# Substitutions in a nanobody against a DUF1805 domain-containing protein

The target, a DUF1805 domain-containing protein: MIEMKPLMLDGHQVTAISVQLPKTSLLMVTTEKGYIMCGALDVGLLNERLASRGIIAGRALGVRTIDQLLEAPLESVTFAAEEMGIVPGMRGKDAILAML

The starting nanobody, numbered sequentially rather than by an antibody scheme: QVQLQESGGGLVQAGGSLRLSCAASGSFSRILYMGWYRQAPGKQRELVAAITSNGNIYYANSVKGRFTISRDNAANTVYLQMNSLKPEDTAVYYCNVNVRLRSGKKANYWGQGTQVTVSS

The predicted pose of the binder on its target:
């Protein structure tokens, strides 16, 4: 099952995406500039082999719902996210708002 | 290639204040961000506050309104003014500095840690 729905954060509309897979769930909140995701995101790959793409992203570990993803501290972030002022330890919600 | 000098920790009673300071020196082309993390016994290290090169500031919810981060650009020094301290603020506080080296690569540096103890 795939769910994609609008989500309002501090008066701004962003997109929440949930994908139910065998034995796992993928969780993402995305904007036009970047996104946050559950632990399936390979931040290392984005920062190393794909660094030239300038992807603005972060991941949170141990989250099972979109609400948890928004409230959890980001475990790691891409270099491009750091250049926008998004740092490890920020709440997912605060990182999304910094992307707008 | 980068050295961090931390100071300002110690023991204080609840309601008191402390000011932490961290100066960065060495070979780098610019600082991307500076900040403070803390780690209490049995807990993971958590972000307390950060300030970026373009002046954006982030505070953890637990310290908003009580802590103020500031930066002296000429001295490459970050400060954390901690007011209205609570026993829950007891932790080792670590300065964290992220830089762009002259090579163009990013590098991340951590201070040695400064104990802050807030007694009730």
């Amino acid at each position: 099952m795939i769910e994609m729905k609008p989500l309002m954060l501090d008066g701004h509309q962003v997109t929440a995406i949930s994908v139910q897979l065998p034995k796992t769930s993928l969780l993402m909140v995305t904007t036009e500039k970047g996104y946050i995701m559950c632990g399936a995101l390979d931040v290392g790959l984005l920062n190393e082999r794909l660094a030239s793409r300038g992807i603005i992203a972060g991941r949170a570990l141990g989250v099972r719902t979109i609400d948890q993803l928004l409230e959890a501290p980001l475990e790691s972030v891409t270099f491009a996210a750091e250049e926008m002022g998004i740092v490890p330890g920020m709440r997912g919600k605060d990182a999304i708002l910094a992307m707008l | 290639q980068v050295q961090l000098q931390e100071s300002g920790g110690g023991l204080v009673q609840a309601g008191g204040s402390l000011r932490l300071s961290c100066a960065a020196s060495g070979s780098f082309s610019r600082i991307l961000y500076m900040g403070w993390y803390r780690q209490a016994p049995g807990k993971q290290r958590e972000l307390v506050a950060a300030i970026t090169s373009n002046g954006n500031i982030y505070y953890a919810n637990s310290v908003k309104g009580r802590f103020t981060i500031s930066r002296d650009n000429a001295a490459n020094t970050v400060y954390l003014q901690m007011n209205s301290l609570k026993p829950e603020d007891t932790a080792v506080y670590y300065c964290n500095v992220n830089v762009r080296l002259r090579s163009g690569k990013k590098a991340n540096y951590w201070g040695q840690g400064t104990q802050v103890t807030v007694s009730s």

All structures and binding effects described here are computed predictions, and none has been measured in an experiment.

## 1. Y58->I

Substituting isoleucine for Y58 in the binder's CDR2 is expected to hurt binding badly. The tyrosine lies against target M90 and D94 and hydrogen-bonds to D94 and the R91 backbone. With isoleucine, the nanobody cannot be placed reliably, so its new contacts are unknown. A short, branched side chain probably cannot replace the ring's flat surface and polar tip.

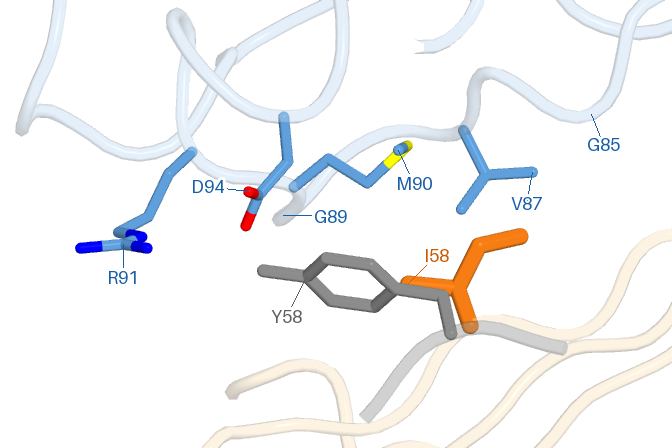
Y58->I near target M90, R91 and D94, with the old side chain in gray, the new one in orange and target residues in blue. The close-ups each come from a single predicted structure, whose polar contacts are dashed; the text follows the consensus of the predictions, so the two can differ.

## 2. Y33->W and N98->G

Pairing Y33->W in CDR1 with N98->G in CDR3 is expected to make little difference, and neither is kept. Tryptophan preserves the tyrosine's packing against target E82 and V87, reaches P88 and hydrogen-bonds to E82, while glycine gives up a marginal contact with E82. Elsewhere, binder N54 gains a hydrogen bond to the target E83 backbone and binder R100 loses its salt bridge to E83. The gains and losses may cancel.

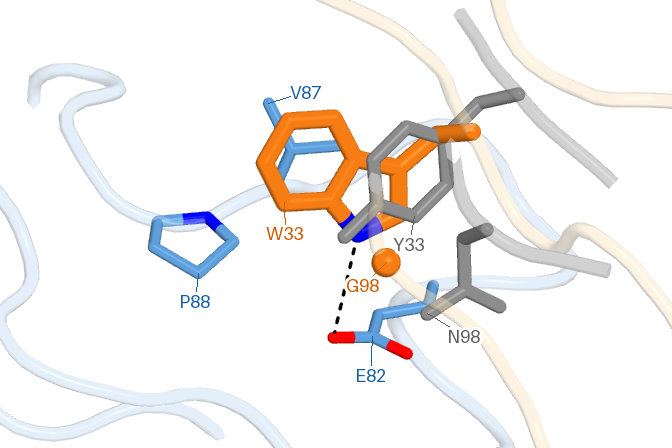
Y33->W and N98->G with target E82, V87 and P88.

## 3. N56->F

The CDR2 substitution N56->F is expected to neither help nor hurt. Asparagine only grazes target M84, whereas phenylalanine rests against M84 and G85. Binder Y37 also gains packing against target P88, and binder N54 a hydrogen bond to the target E83 backbone. The contacts do not explain why these additions bring no benefit, and the starting design remains the parent sequence.

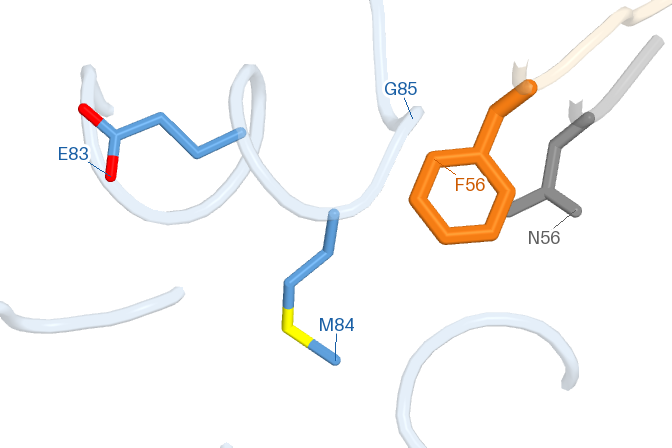
N56->F beside target E83, M84 and G85.

## 4. L32->K

In CDR1, L32->K is expected to help. Leucine has no lasting contact with the target, but lysine forms a salt bridge with target E82. Its long, positively charged side chain suits a helix carrying the neighboring acids E82 and E83, which likely explains the gain. K32 joins the parent sequence.

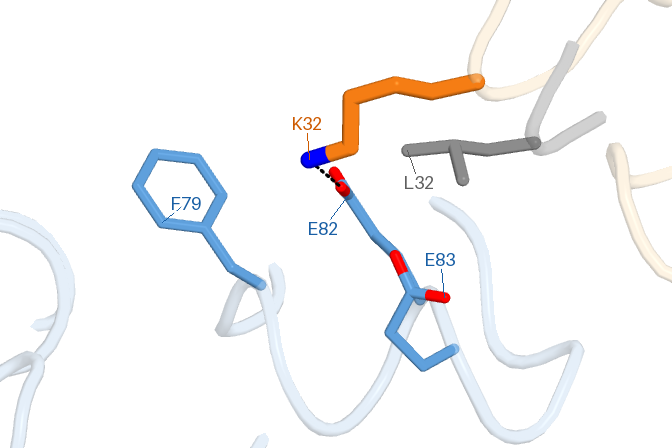
L32->K with target F79, E82 and E83.

## 5. Y58->W

Y58->W is expected to hurt severely and is discarded. In the parent sequence, the tyrosine packs against target M90 and D94 and hydrogen-bonds to D94; with tryptophan, no dependable model of the complex emerges. Aromatic character alone is apparently insufficient, perhaps because the larger double ring does not fit here.

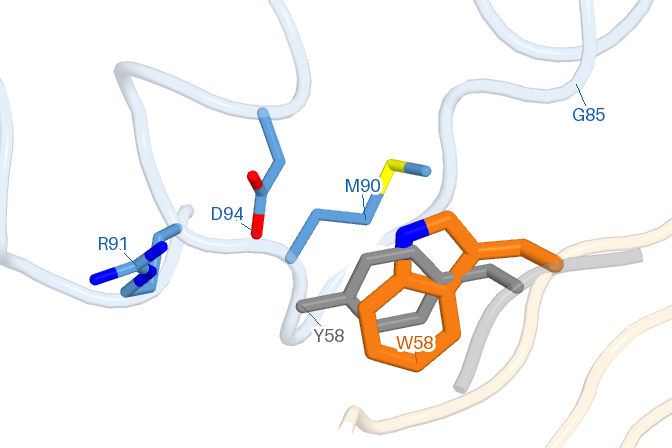
Y58->W near target M90, R91 and D94.

## 6. Y33->H and T52->L

Predicted binding stays about level with Y33->H and T52->L, so the parent sequence stands. Histidine keeps the contact with target V87 but drops E82, while leucine in CDR2 adds V87 to the threonine's contact with target G85. The larger hydrophobic residue may compensate for the smaller ring.

Other contacts also trade off. Binder S53 and Y58 gain hydrogen bonds to the target backbone at E82 and R91, respectively, and binder K106 pairs with target E83. Binder L47 loses target M90, and binder N56 loses its hydrogen bond to the target M84 backbone.

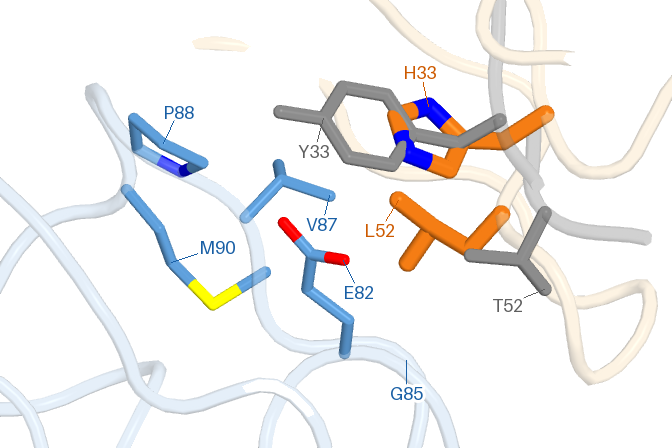
T52->L and Y33->H with target E82, G85 and V87.

## 7. Y58->I and K106->L

Together, Y58->I and the CDR3 substitution K106->L are expected to hurt greatly, and both are dropped. In the parent sequence, binder Y58 engages target M90 and D94, and binder K106 lies against target F79. The variant has no trustworthy placement to compare. Y58->I alone is similarly damaging in step 1 and could account for this result, so the leucine's effect remains unknown.

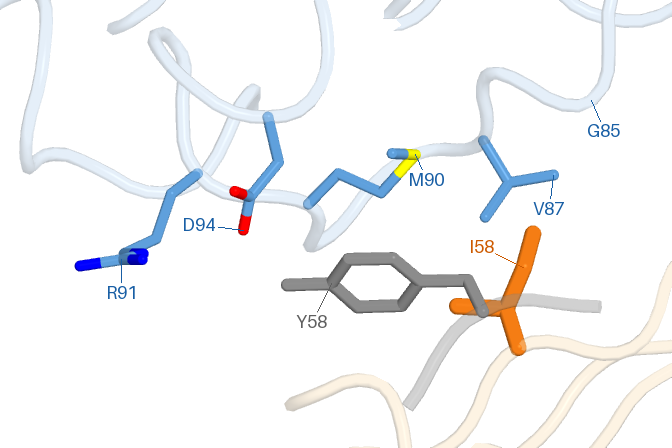
Y58->I beside target V87, M90, R91 and D94.

## 8. R30->S

Little change is expected from R30->S in CDR1, and arginine is retained. Neither side chain holds a steady contact with the target here, which fits the neutral result. Elsewhere, binder Y58 gains a hydrogen bond to the target R91 backbone and binder K106 a salt bridge to target E83, while binder N56 loses its bond to the target M84 backbone.

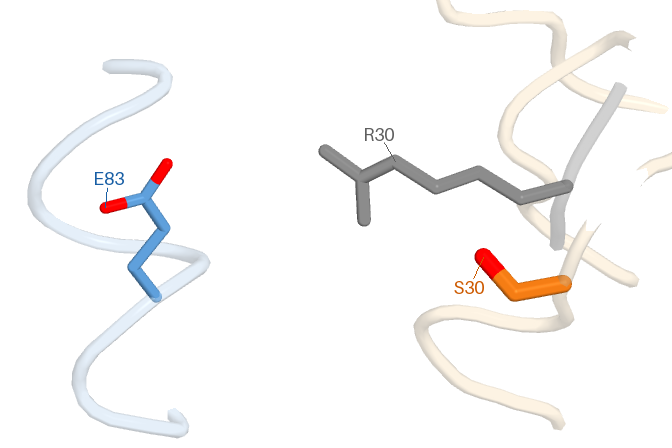
R30->S shown with target E83.

## 9. Y33->T

Y33->T is expected to be roughly neutral and is not carried forward. The ring's packing against target E82 and V87 gives way to a hydrogen bond from threonine to the E82 backbone, and the nanobody shifts on the target. Binder K32 now meets target E83, binder L47 meets target V87, and binder N98 hydrogen-bonds to target E82, although binder N56 loses its backbone bond to target M84. This resettling may make up for the missing ring.

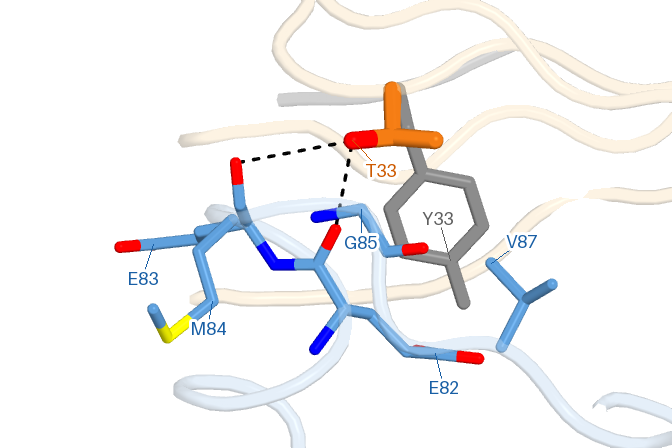
Y33->T near target E82 and V87, with the old binder overlaid on the new pose.

## 10. N54->R and N56->F

The CDR2 pair N54->R and N56->F is expected to help, and both enter the parent sequence. Arginine keeps the asparagine's hydrogen bond to the target E83 backbone while bringing positive charge near that acid. Phenylalanine exchanges a hydrogen bond to the target M84 backbone for packing against M84, and maintains the contact with G85. Binder Y58 also gains a hydrogen bond to the target R91 backbone.

N56->F alone is neutral in step 3, which hints that the arginine or the combination matters. That step uses a different parent sequence, however, so neither substitution can take sole credit.

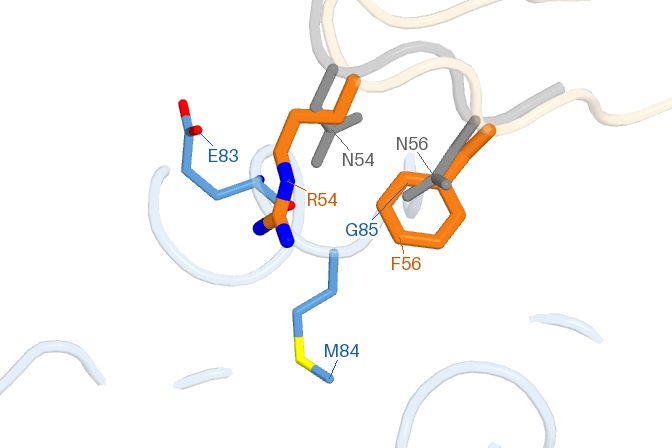
N56->F and N54->R with target E83, M84 and G85.

## 11. R30->K

R30->K is expected to leave binding much as it is, and the parent sequence stays. Binder R30 now forms a salt bridge with target E83, whereas lysine makes no persistent contact. That bridge appears dispensable, possibly because other positive binder residues already surround the acidic helix.

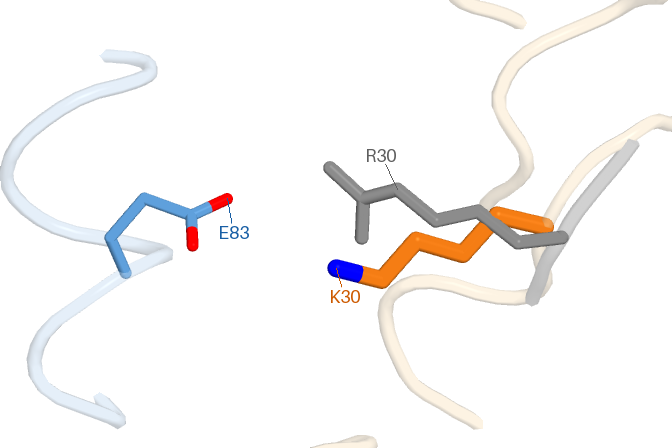
R30->K shown with target E83.

## 12. R54->K

No appreciable effect is expected from R54->K, so R54 remains. Arginine hydrogen-bonds to the target E83 backbone, while lysine only brushes E83. Since both are positive, charge may matter more at this position than that particular hydrogen bond.

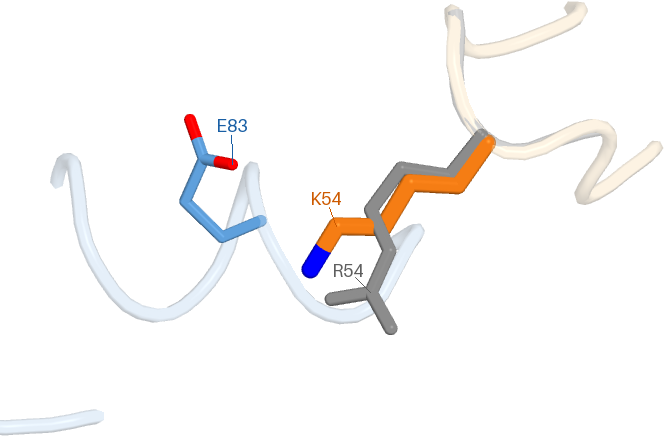
R54->K beside target E83.

## 13. F56->W and Y58->R

Combining F56->W with Y58->R is expected to hurt, and neither is adopted. Tryptophan covers target M84 and G85 as phenylalanine does. Arginine still touches target M90 but loses the tyrosine's contacts with D94 and R91, instead packing against G85 and hydrogen-bonding to the M84 and G85 backbone. Leaving D94 is a plausible cause, though this step cannot separate the two substitutions.

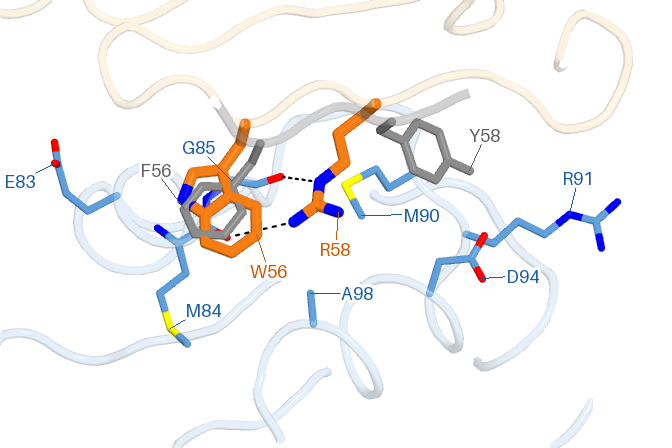
Y58->R and F56->W with target M84, G85, M90, R91 and D94.

## 14. K106->Y

In CDR3, K106->Y is expected to hurt and is set aside. Both side chains lie against target F79, and binder K32 and R54 even gain salt bridges to target E83, so the contacts do not account for the loss. One possibility is that removing a positive charge weakens the longer-range attraction to target E82 and E83.

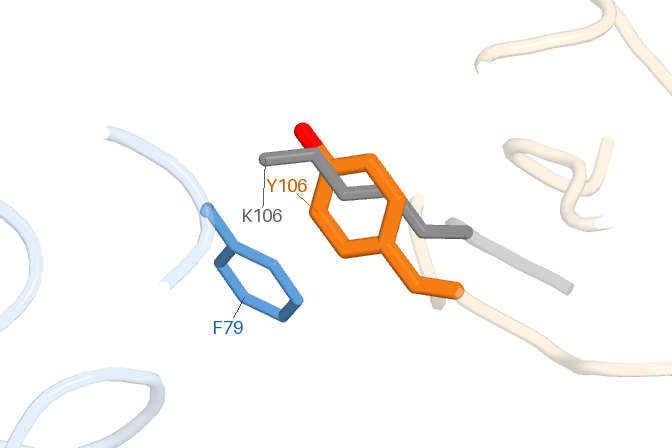
K106->Y beside target F79.

## 15. K106->R

K106->R is expected to help and becomes part of the parent sequence. Arginine retains the lysine's packing against target F79 and adds a salt bridge to target E82. Binder K32 switches its salt bridge from E82 to E83, binder R54 packs against target E83, and binder Y33 reaches target P88. Arginine's long reach and flat, charged end probably let it serve both the aromatic ring and the acid, freeing K32 for the neighboring glutamate.

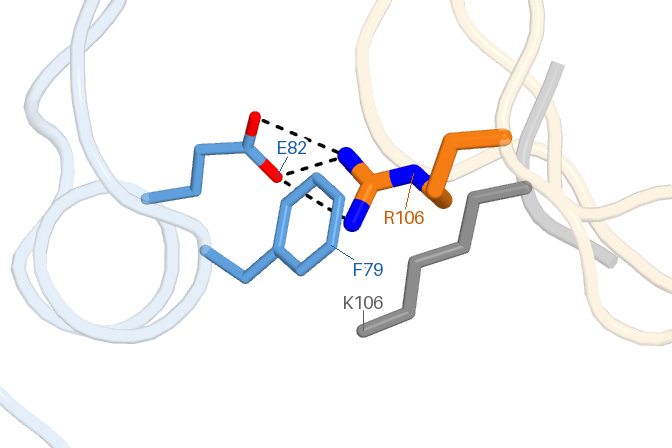
K106->R with target F79 and E82.

## 16. Y58->H

Y58->H is expected to have little effect, and tyrosine is kept. Histidine loses the hydrogen bond to target D94 but still packs against M90 and D94. Set beside the isoleucine, tryptophan and arginine variants, this suggests that the fit of a single flat ring matters more than the tyrosine's hydroxyl.

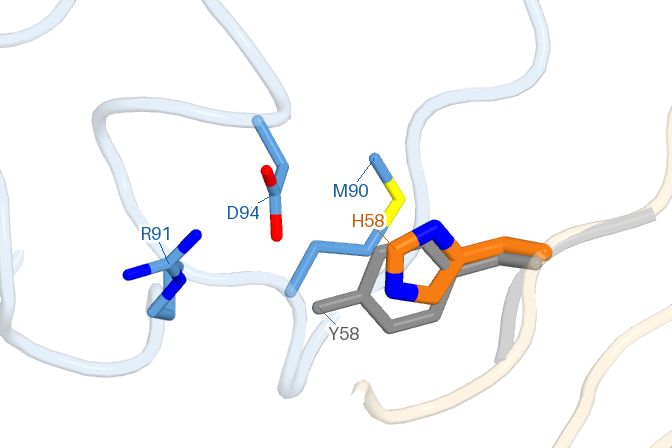
Y58->H near target M90, R91 and D94.

## What this target wants from a binder

The best design carries L32->K, N54->R, N56->F and K106->R. It is predicted to bind far better than the starting nanobody, and its interface is modelled with confidence.

Its sequence: QVQLQESGGGLVQAGGSLRLSCAASGSFSRIKYMGWYRQAPGKQRELVAAITSRGFIYYANSVKGRFTISRDNAANTVYLQMNSLKPEDTAVYYCNVNVRLRSGKRANYWGQGTQVTVSS

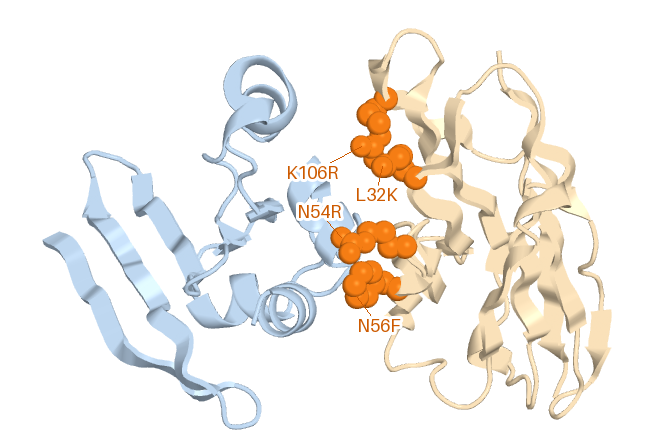
The whole final complex, with the target in pale blue, the binder in pale orange and side chains that differ from the start as orange spheres.

The predictions favor positive side chains around target E82 and E83. Binder K32 and R54 pair with E83, and lysine serves about equally well at position 54. At binder position 106, arginine is preferred, combining a salt bridge to target E82 with packing against F79. Placement matters, since binder position 30 appears to contribute little.

They also favor a single aromatic ring, tyrosine or histidine, at binder position 58 against target M90 and D94. Between these regions, binder F56 and T52 cover target M84 and G85, framework L47 rests against target G89 and M90, and framework Y37 hydrogen-bonds to the target P88 backbone, although neither framework position is varied here. Binder Y33 touches target E82, V87 and P88, yet seems tolerant of both larger and smaller replacements.

The changes to avoid, according to the predictions, are isoleucine or tryptophan at binder position 58, the pairing of F56->W with Y58->R, and tyrosine in place of the positive residue at position 106.